Side-chain changes in a minibinder against a DUF7668 protein

The target is a DUF7668 domain-containing protein from Bacillales.

Target sequence: MNIKEQVIQLTKEVIIDLVDCNYTKLKENNVLNEDTEQLVKTAVEYEGKITLPPDNMEIDLYEYNDNSGFGTETYLWFDDEESQLRLFCEAKTNAEKTEITHFYIDDIDA

Starting binder sequence: MKIRLLGEPVPVGDPAAIHYEVELDDGTRYKGLVFFPPLELSPDVIVVDVEELLAIIRPKVEKRIRRQQ

The two are predicted to dock like this:
């Protein structure tokens, strides 16, 4: 699996963990910190329960010009409906872009 | 770059939410939503420190611009 496919797969795995409310796992893996956990909980309070998107939903992937890694964005679904809120994730890599050194939730925004 | 707050804030438990609009120097516009701690939150009143709110929004906008490259 190439690195871009890995970043997309990690984003999908984060979504599954959010649906299952696996916040302890996400924090242990440094995907969430205190601030982003609160952001997720506030988004849930604002929109409702996070649910799985359809299998064919797209995840947009961006490669940063400063060679720091990749970003992803995808619409979150709440109560089985697509919302206006997007999940933004970041994948930091080594300089050669052969390894993901850190993957985390960056933001939730419209 | 210009950031404009849209409409009125709404409570979301302890924090509030507000929509915003960004106009880039080339005239491109996009909207966002930010969750923020208000100065005061009661059933009838939400008090906002606009400068603090813009300080929360500005870094988010800069990062989003970076993603659009």
């Amino acid at each position: 699996m190439n690195i871009k496919e890995q970043v997309i797969q990690l984003t999908k795995e984060v979504i599954i963990d959010l649906v299952d409310c696996n916040y302890t796992k996400l924090k242990e893996n440094n995907v969430l910190n205190e601030d982003t956990e609160q952001l997720v909980k506030t988004a849930v309070e604002y929109e409702g329960k996070i649910t799985l998107p359809p299998d064919n939903m797209e995840i947009d992937l961006y490669e940063y010009n400063d060679n720091s890694g990749f970003g992803t964005e995808t619409y979150l679904w709440f109560d089985d409906e697509e919302s206006q809120l997007r999940l933004f994730c970041e994948a930091k890599t080594n300089a050669e872009k052969t390894e993901i050194t850190h993957f985390y939730i960056d933001d939730i925004d419209a | 770059m210009k950031i404009r707050l849209l409409g009125e804030p709404v409570p979301v438990g302890d924090p509030a939410a507000i929509h915003y609009e960004v106009e880039l120097d080339d005239g491109t516009r996009y909207k966002g939503l930010v969750f923020f701690p208000p100065l005061e939150l009661s059933p009838d009143v939400i008090v906002v420190d606009v400068e603090e709110l813009l300080a929360i929004i500005r870094p988010k906008v800069e990062k989003r611009i970076r993603r659009q490259q």

All structures and binding outcomes here are computed estimates, and none has been measured.

The first variant changes the binder by A17W, K60R, R66Y and Q69N. A17 rests on target Y46, K60 pairs with target D107 and D109, R66 with target D66, and Q69 grazes target N65. Predicted affinity falls sharply, and no reliable pose emerges. Tryptophan may crowd Y46, but the four effects cannot be separated. The starting design remains the current lead, and only changes that improve on the lead are carried forward.

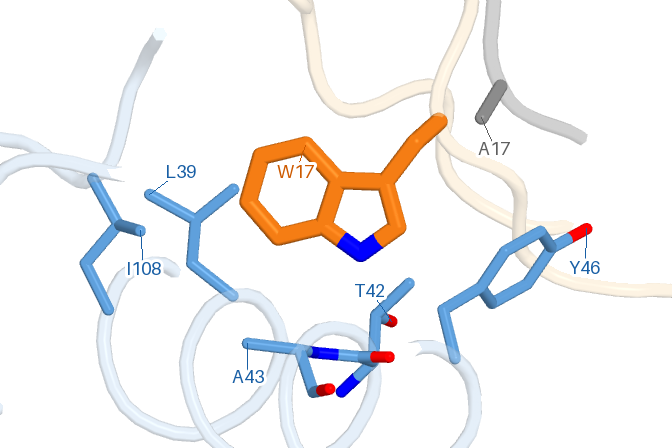
A17W beside target T42, A43 and Y46, with the old side chain gray, the new one orange and target residues blue. These views use one predicted model apiece and draw its polar contacts as dashes; the text goes by what most predictions agree on, which may be fewer bonds.

The next variant combines V12D, L33Y, R64M and R67Q. V12 and L33 lie against target Y46, R64 hydrogen-bonds to the backbone of target A110, and R67 engages target Y64, F88 and E90. The predicted outcome is a large loss, with the binder's placement uncertain. Adding an acid at a nonpolar contact and removing two arginines could both contribute.

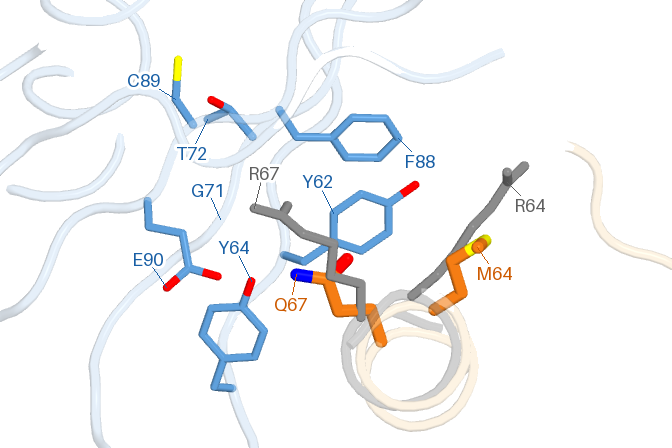
R67Q and R64M, laid onto the earlier design's pose, near target Y64, F88 and E90.

Y20F and K63R alter a hydrogen bond to target D109 and a salt bridge to target D106, respectively. This variant is predicted to bind less strongly. R63 reaches target D106, D107 and D109, while F20 has no stable contact. The extra salt bridges may not repay the loss of the tyrosine hydroxyl.

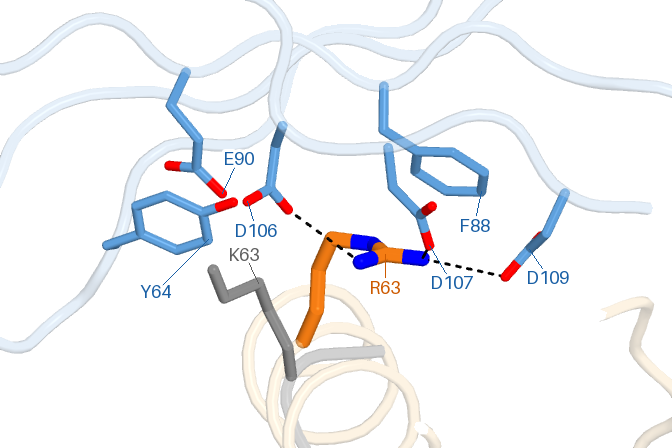
K63R among target F88, D106, D107 and D109.

Y20W replaces the same hydrogen-bonding tyrosine with a larger ring. Taken on its own, it appears to disfavor binding in the model. W20 only brushes target D109, and although binder R64 gains a salt bridge to that aspartate, the missing hydrogen bond probably matters more.

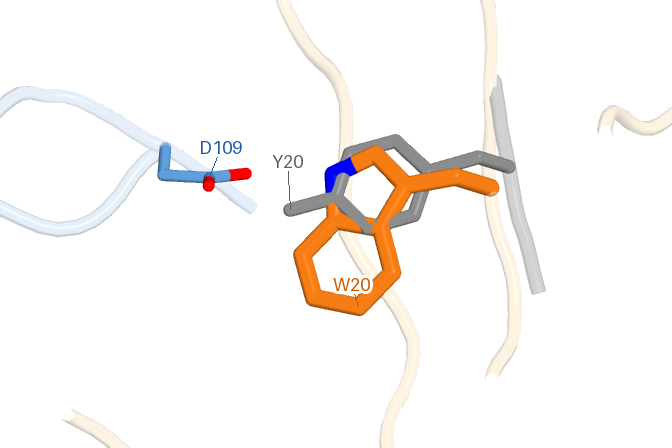
Y20W beside target D109.

R64Q removes an arginine that bonds to the backbone of target A110 but sits near the like charge of target R86. Introduced into the current lead, it loosens predicted binding. Q64 leans on target F88, and binder R66 loses its hydrogen bond to target S68. The lost bonds seem to outweigh any relief of repulsion.

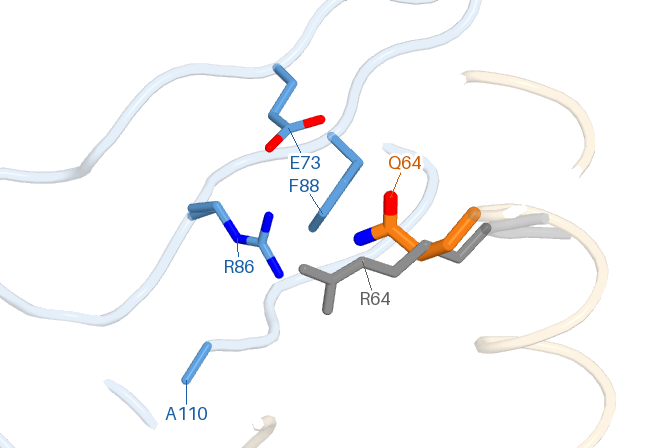
R64Q with target R86, F88 and A110.

Y20F returns with R66L. Y20 bonds to target D109, while R66 lies on target Y64 and bonds to target D66 and S68. The prediction flags a possible affinity loss and leaves the pose unsettled. Neither new side chain can make those polar bonds, which is a plausible cause.

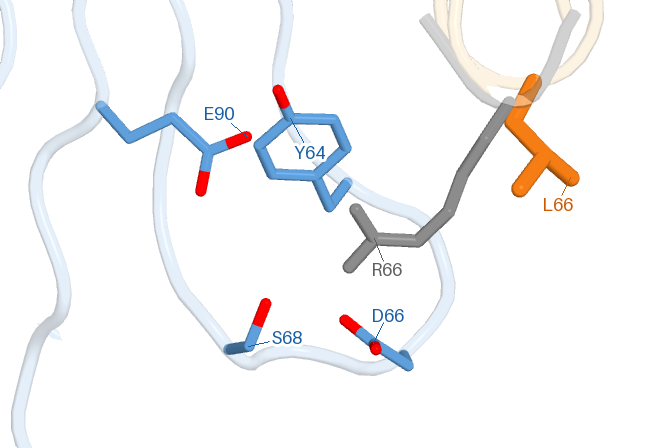
R66L near target Y64, D66 and S68.

F35Q changes a ring nestled against L39, T42, A43 and Y46 on a target helix. Computed affinity drops steeply, and the binder has no dependable placement. This single change suggests that the helix face needs a nonpolar partner, a role that an amide fills poorly.

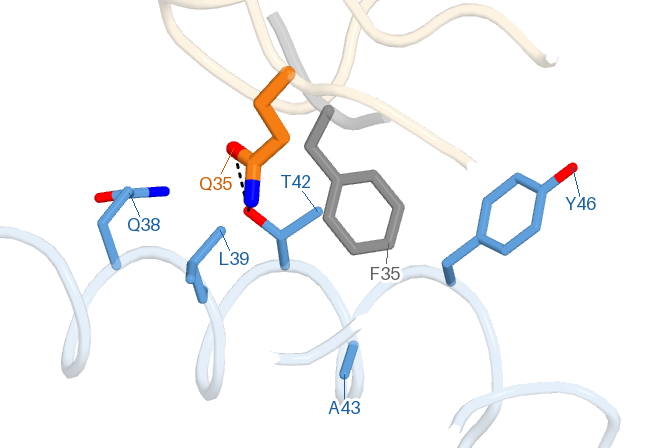
F35Q facing target L39, T42, A43 and Y46.

F35V, K60L, K63G and Q69R alter that ring, both lysines paired with target aspartates, and the light contact with target N65. The modelled result is a large loss, without a trustworthy pose. Valine may be too short to cover the helix, the lysine salt bridges cannot form, and glycine may destabilize the binder's own helix.

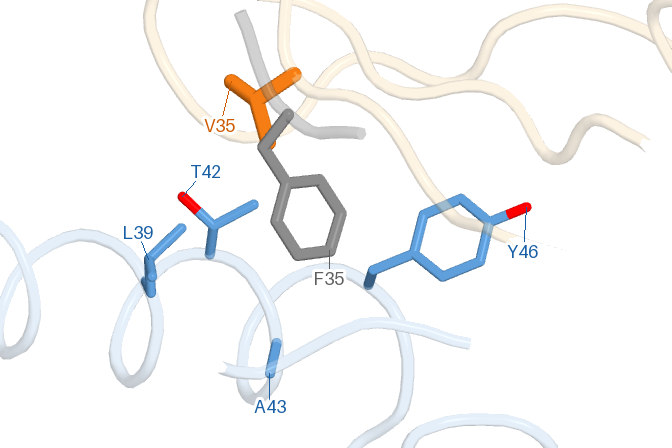
F35V facing target L39, T42, A43 and Y46.

F35V next accompanies K63R, R66E and R67V, whose original residues pair with target D106, D66 and E90, respectively. The variant is expected to bind far less strongly, and its pose is unresolved. Besides the missing ring, likely costs are a glutamate facing target D66 and a valine unable to replace the bonds of R67.

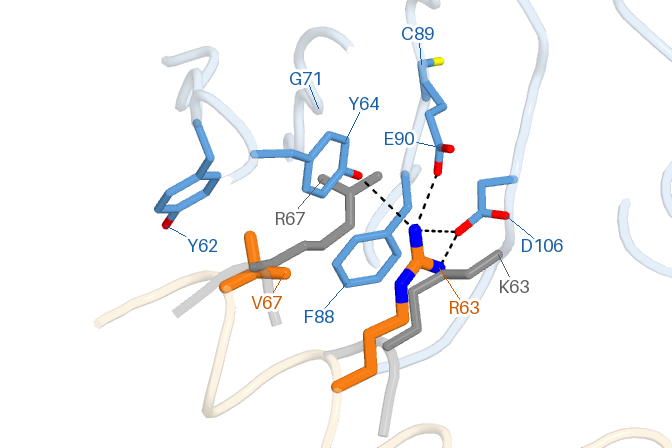
R67V and K63R near target Y64, F88, E90 and D106.

I3V and K31F change two binder strand positions: I3 has no lasting target contact, and K31 skims target A110. Taken together, they appear to favor binding in the model. V3 and F31 make no closer contact, so the interface does not explain the gain. Both enter the current lead.

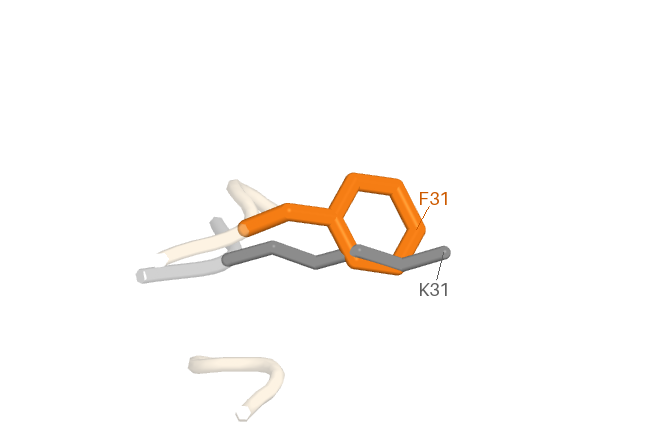
K31F, with no target residue close enough to be drawn.

F31V, R64H, R66H and R67K replace the new phenylalanine and three arginines whose target partners include A110, D66, E73 and E90. Built into the current lead, they greatly loosen predicted binding and leave no convincing pose. Histidine is mostly neutral, and lysine keeps the charge but probably cannot reproduce arginine's spread of hydrogen bonds.

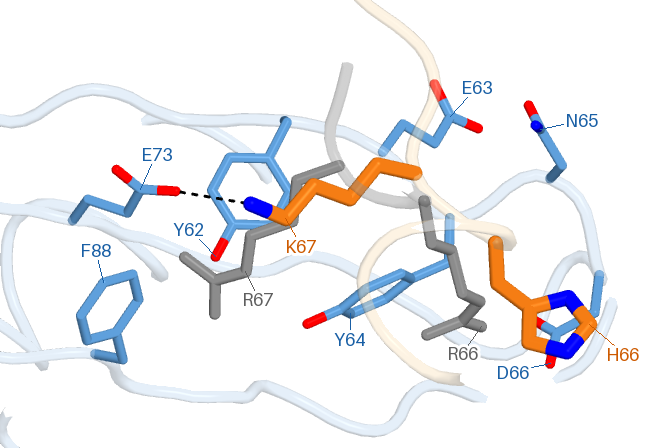
R67K and R66H near target Y62, Y64, D66 and E73.

P15Y replaces a proline that touches target T42. The prediction flags a possible large gain in affinity. Y15 keeps that contact and extends to target Q38, one helical turn away, so broader coverage of the helix is the likely reason. Y15 joins the current lead.

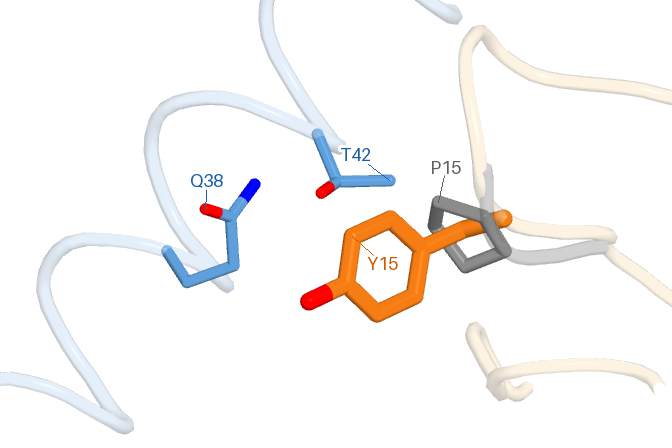
P15Y beside target Q38 and T42.

V10F, H19W, L33I and F35W all surround target Y46, which V10 and H19 graze and L33 and F35 press against. Predicted affinity decreases greatly. All four new residues contact Y46, but W35 no longer reaches target L39, and binder G13, Y15 and A17 lose contacts with target E45, T42 and Y46, respectively. The added bulk may lift the sheet off the helix.

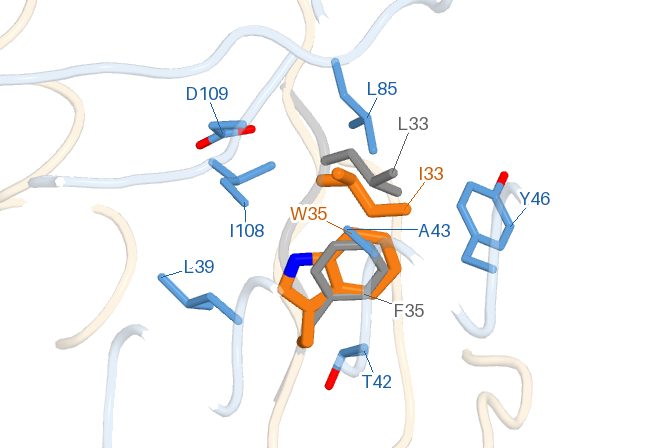
F35W and L33I among target L39, T42, Y46 and L85.

Y20W now comes with P37K, S42T and V48I. Y20 lies against target D109 and hydrogen-bonds to it, while the other three binder residues have no regular target contact. The predicted outcome is an improvement, and all four changes are kept. This time W20 retains the hydrogen bond, and binder K63 and R64 gain salt bridges to target E90 and D109, although L33 leaves target L85. Since Y20W alone fares worse in the starting design, its effect may depend on the surrounding sequence, and no single change can take the credit.

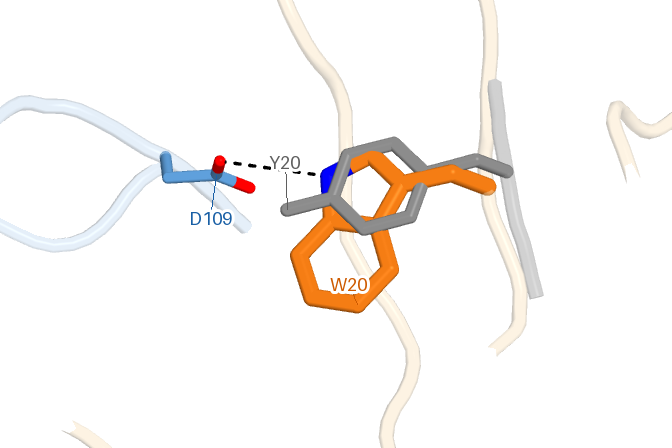
Y20W next to target D109.

F31E, K60Y, R66Y and Q69L follow. F31 brushes target R86 and A110, K60 and R66 pair with target aspartates, and Q69 has a backbone hydrogen bond to target N65. The variant is predicted to bind much less strongly, with no well-defined pose. Removing two positive charges and adding a negative one probably suits this acidic surface poorly.

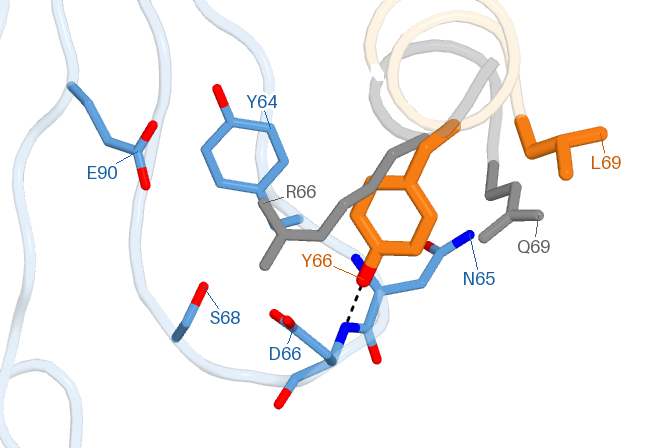
R66Y and Q69L near target Y64, N65 and D66.

L33H and R66I change the leucine against target Y46 and the arginine bonded to target D66 and S68. As a pair, they appear to strongly disfavor modelled binding. H33 adds a hydrogen bond to Y46, but I66 keeps only its contact with target Y64, against which binder R67 no longer packs. The new bond seems poor compensation for the arginine's polar contacts.

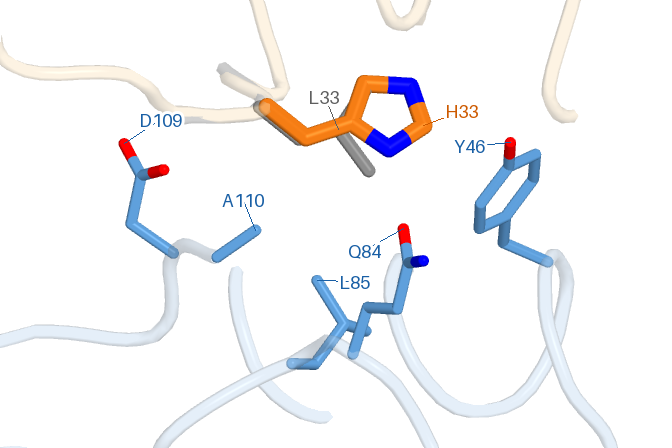
L33H with target Y46, L85 and D109.

F31N and L33F alter a glancing contact with target R86 and A110 and a closer one with target Y46. Placed in the current lead, they weaken predicted binding. Both positions keep their partners, yet binder A17 parts from Y46 and R64 loses its bonds to target D109 and A110. The larger ring at position 33 may displace these contacts, though N31 could also contribute.

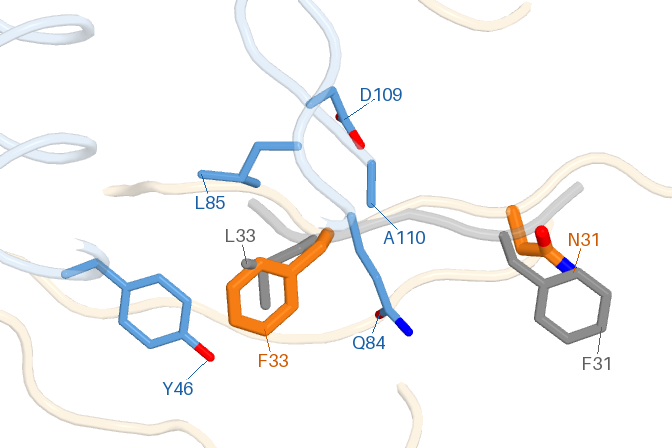
L33F and F31N near target Y46, D109 and A110.

L33K and R66F again change the partners of target Y46 and D66. The calculation flags a possible large loss of affinity. K33 hydrogen-bonds to Y46, and backbone bonds form with target E63, N65 and A110, but the salt bridges from binder positions 64 and 66 disappear, as does the A17 contact. The original charge pairs are probably worth more than their replacements.

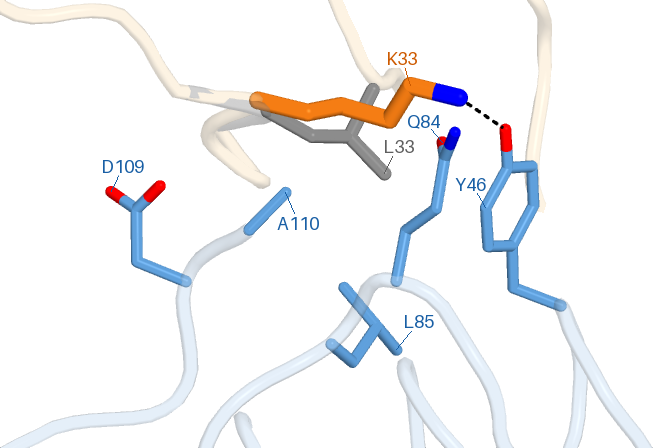
L33K with target Y46, D109 and A110.

V12K and R66H replace the valine against target T42, E45 and Y46 and the arginine paired with target D66. Computed affinity declines sharply. K12 misses T42, H66 makes only backbone bonds with target N65, and binder G13 and R67 lose hydrogen bonds to target E45 and T72. Both parts of the interface seem to be disturbed.

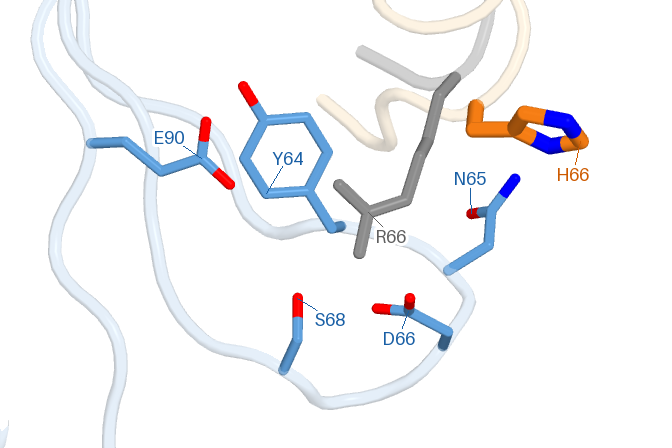
R66H near target Y64, N65, D66 and S68.

The best design carries I3V, P15Y, Y20W, K31F, P37K, S42T and V48I. It is predicted to bind far better than the start, through a confidently modelled interface.

Final binder sequence: MKVRLLGEPVPVGDYAAIHWEVELDDGTRYFGLVFFKPLELTPDVIVIDVEELLAIIRPKVEKRIRRQQ

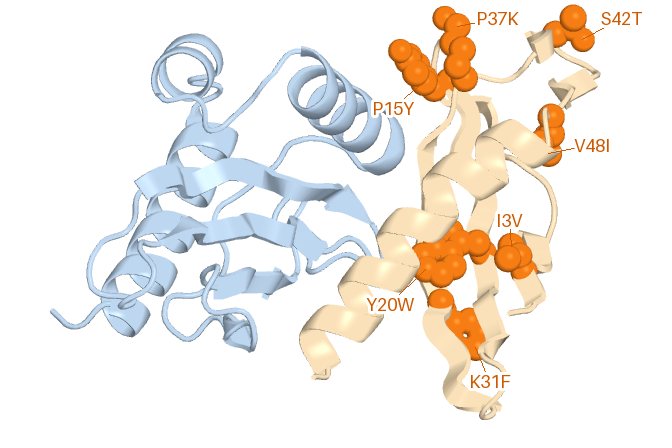
The final complex, with the target pale blue, the binder pale orange and side chains that differ from the start as orange spheres.

The predictions favor a binder that serves two target surfaces. The helix spanning target Q38 to Y46 takes closely fitted, largely nonpolar side chains: binder F35, compact V12 and A17, L33, and a tyrosine at position 15. Single changes support F35 and Y15 most directly. The target's acidic strands and loops take long, positive side chains: binder K60, K63, R64, R66 and R67 pair with target D66, E73, E90, D106, D107 and D109, although only R64 is tested alone. Binder position 20 appears to need a ring that can donate a hydrogen bond to target D109.

The predictions argue against a polar residue at binder position 35, several added bulky rings around target Y46, and removal of the basic residues from the binder's helix. New contacts are best weighed against those they displace, since several variants gain hydrogen bonds or salt bridges and still lose predicted affinity.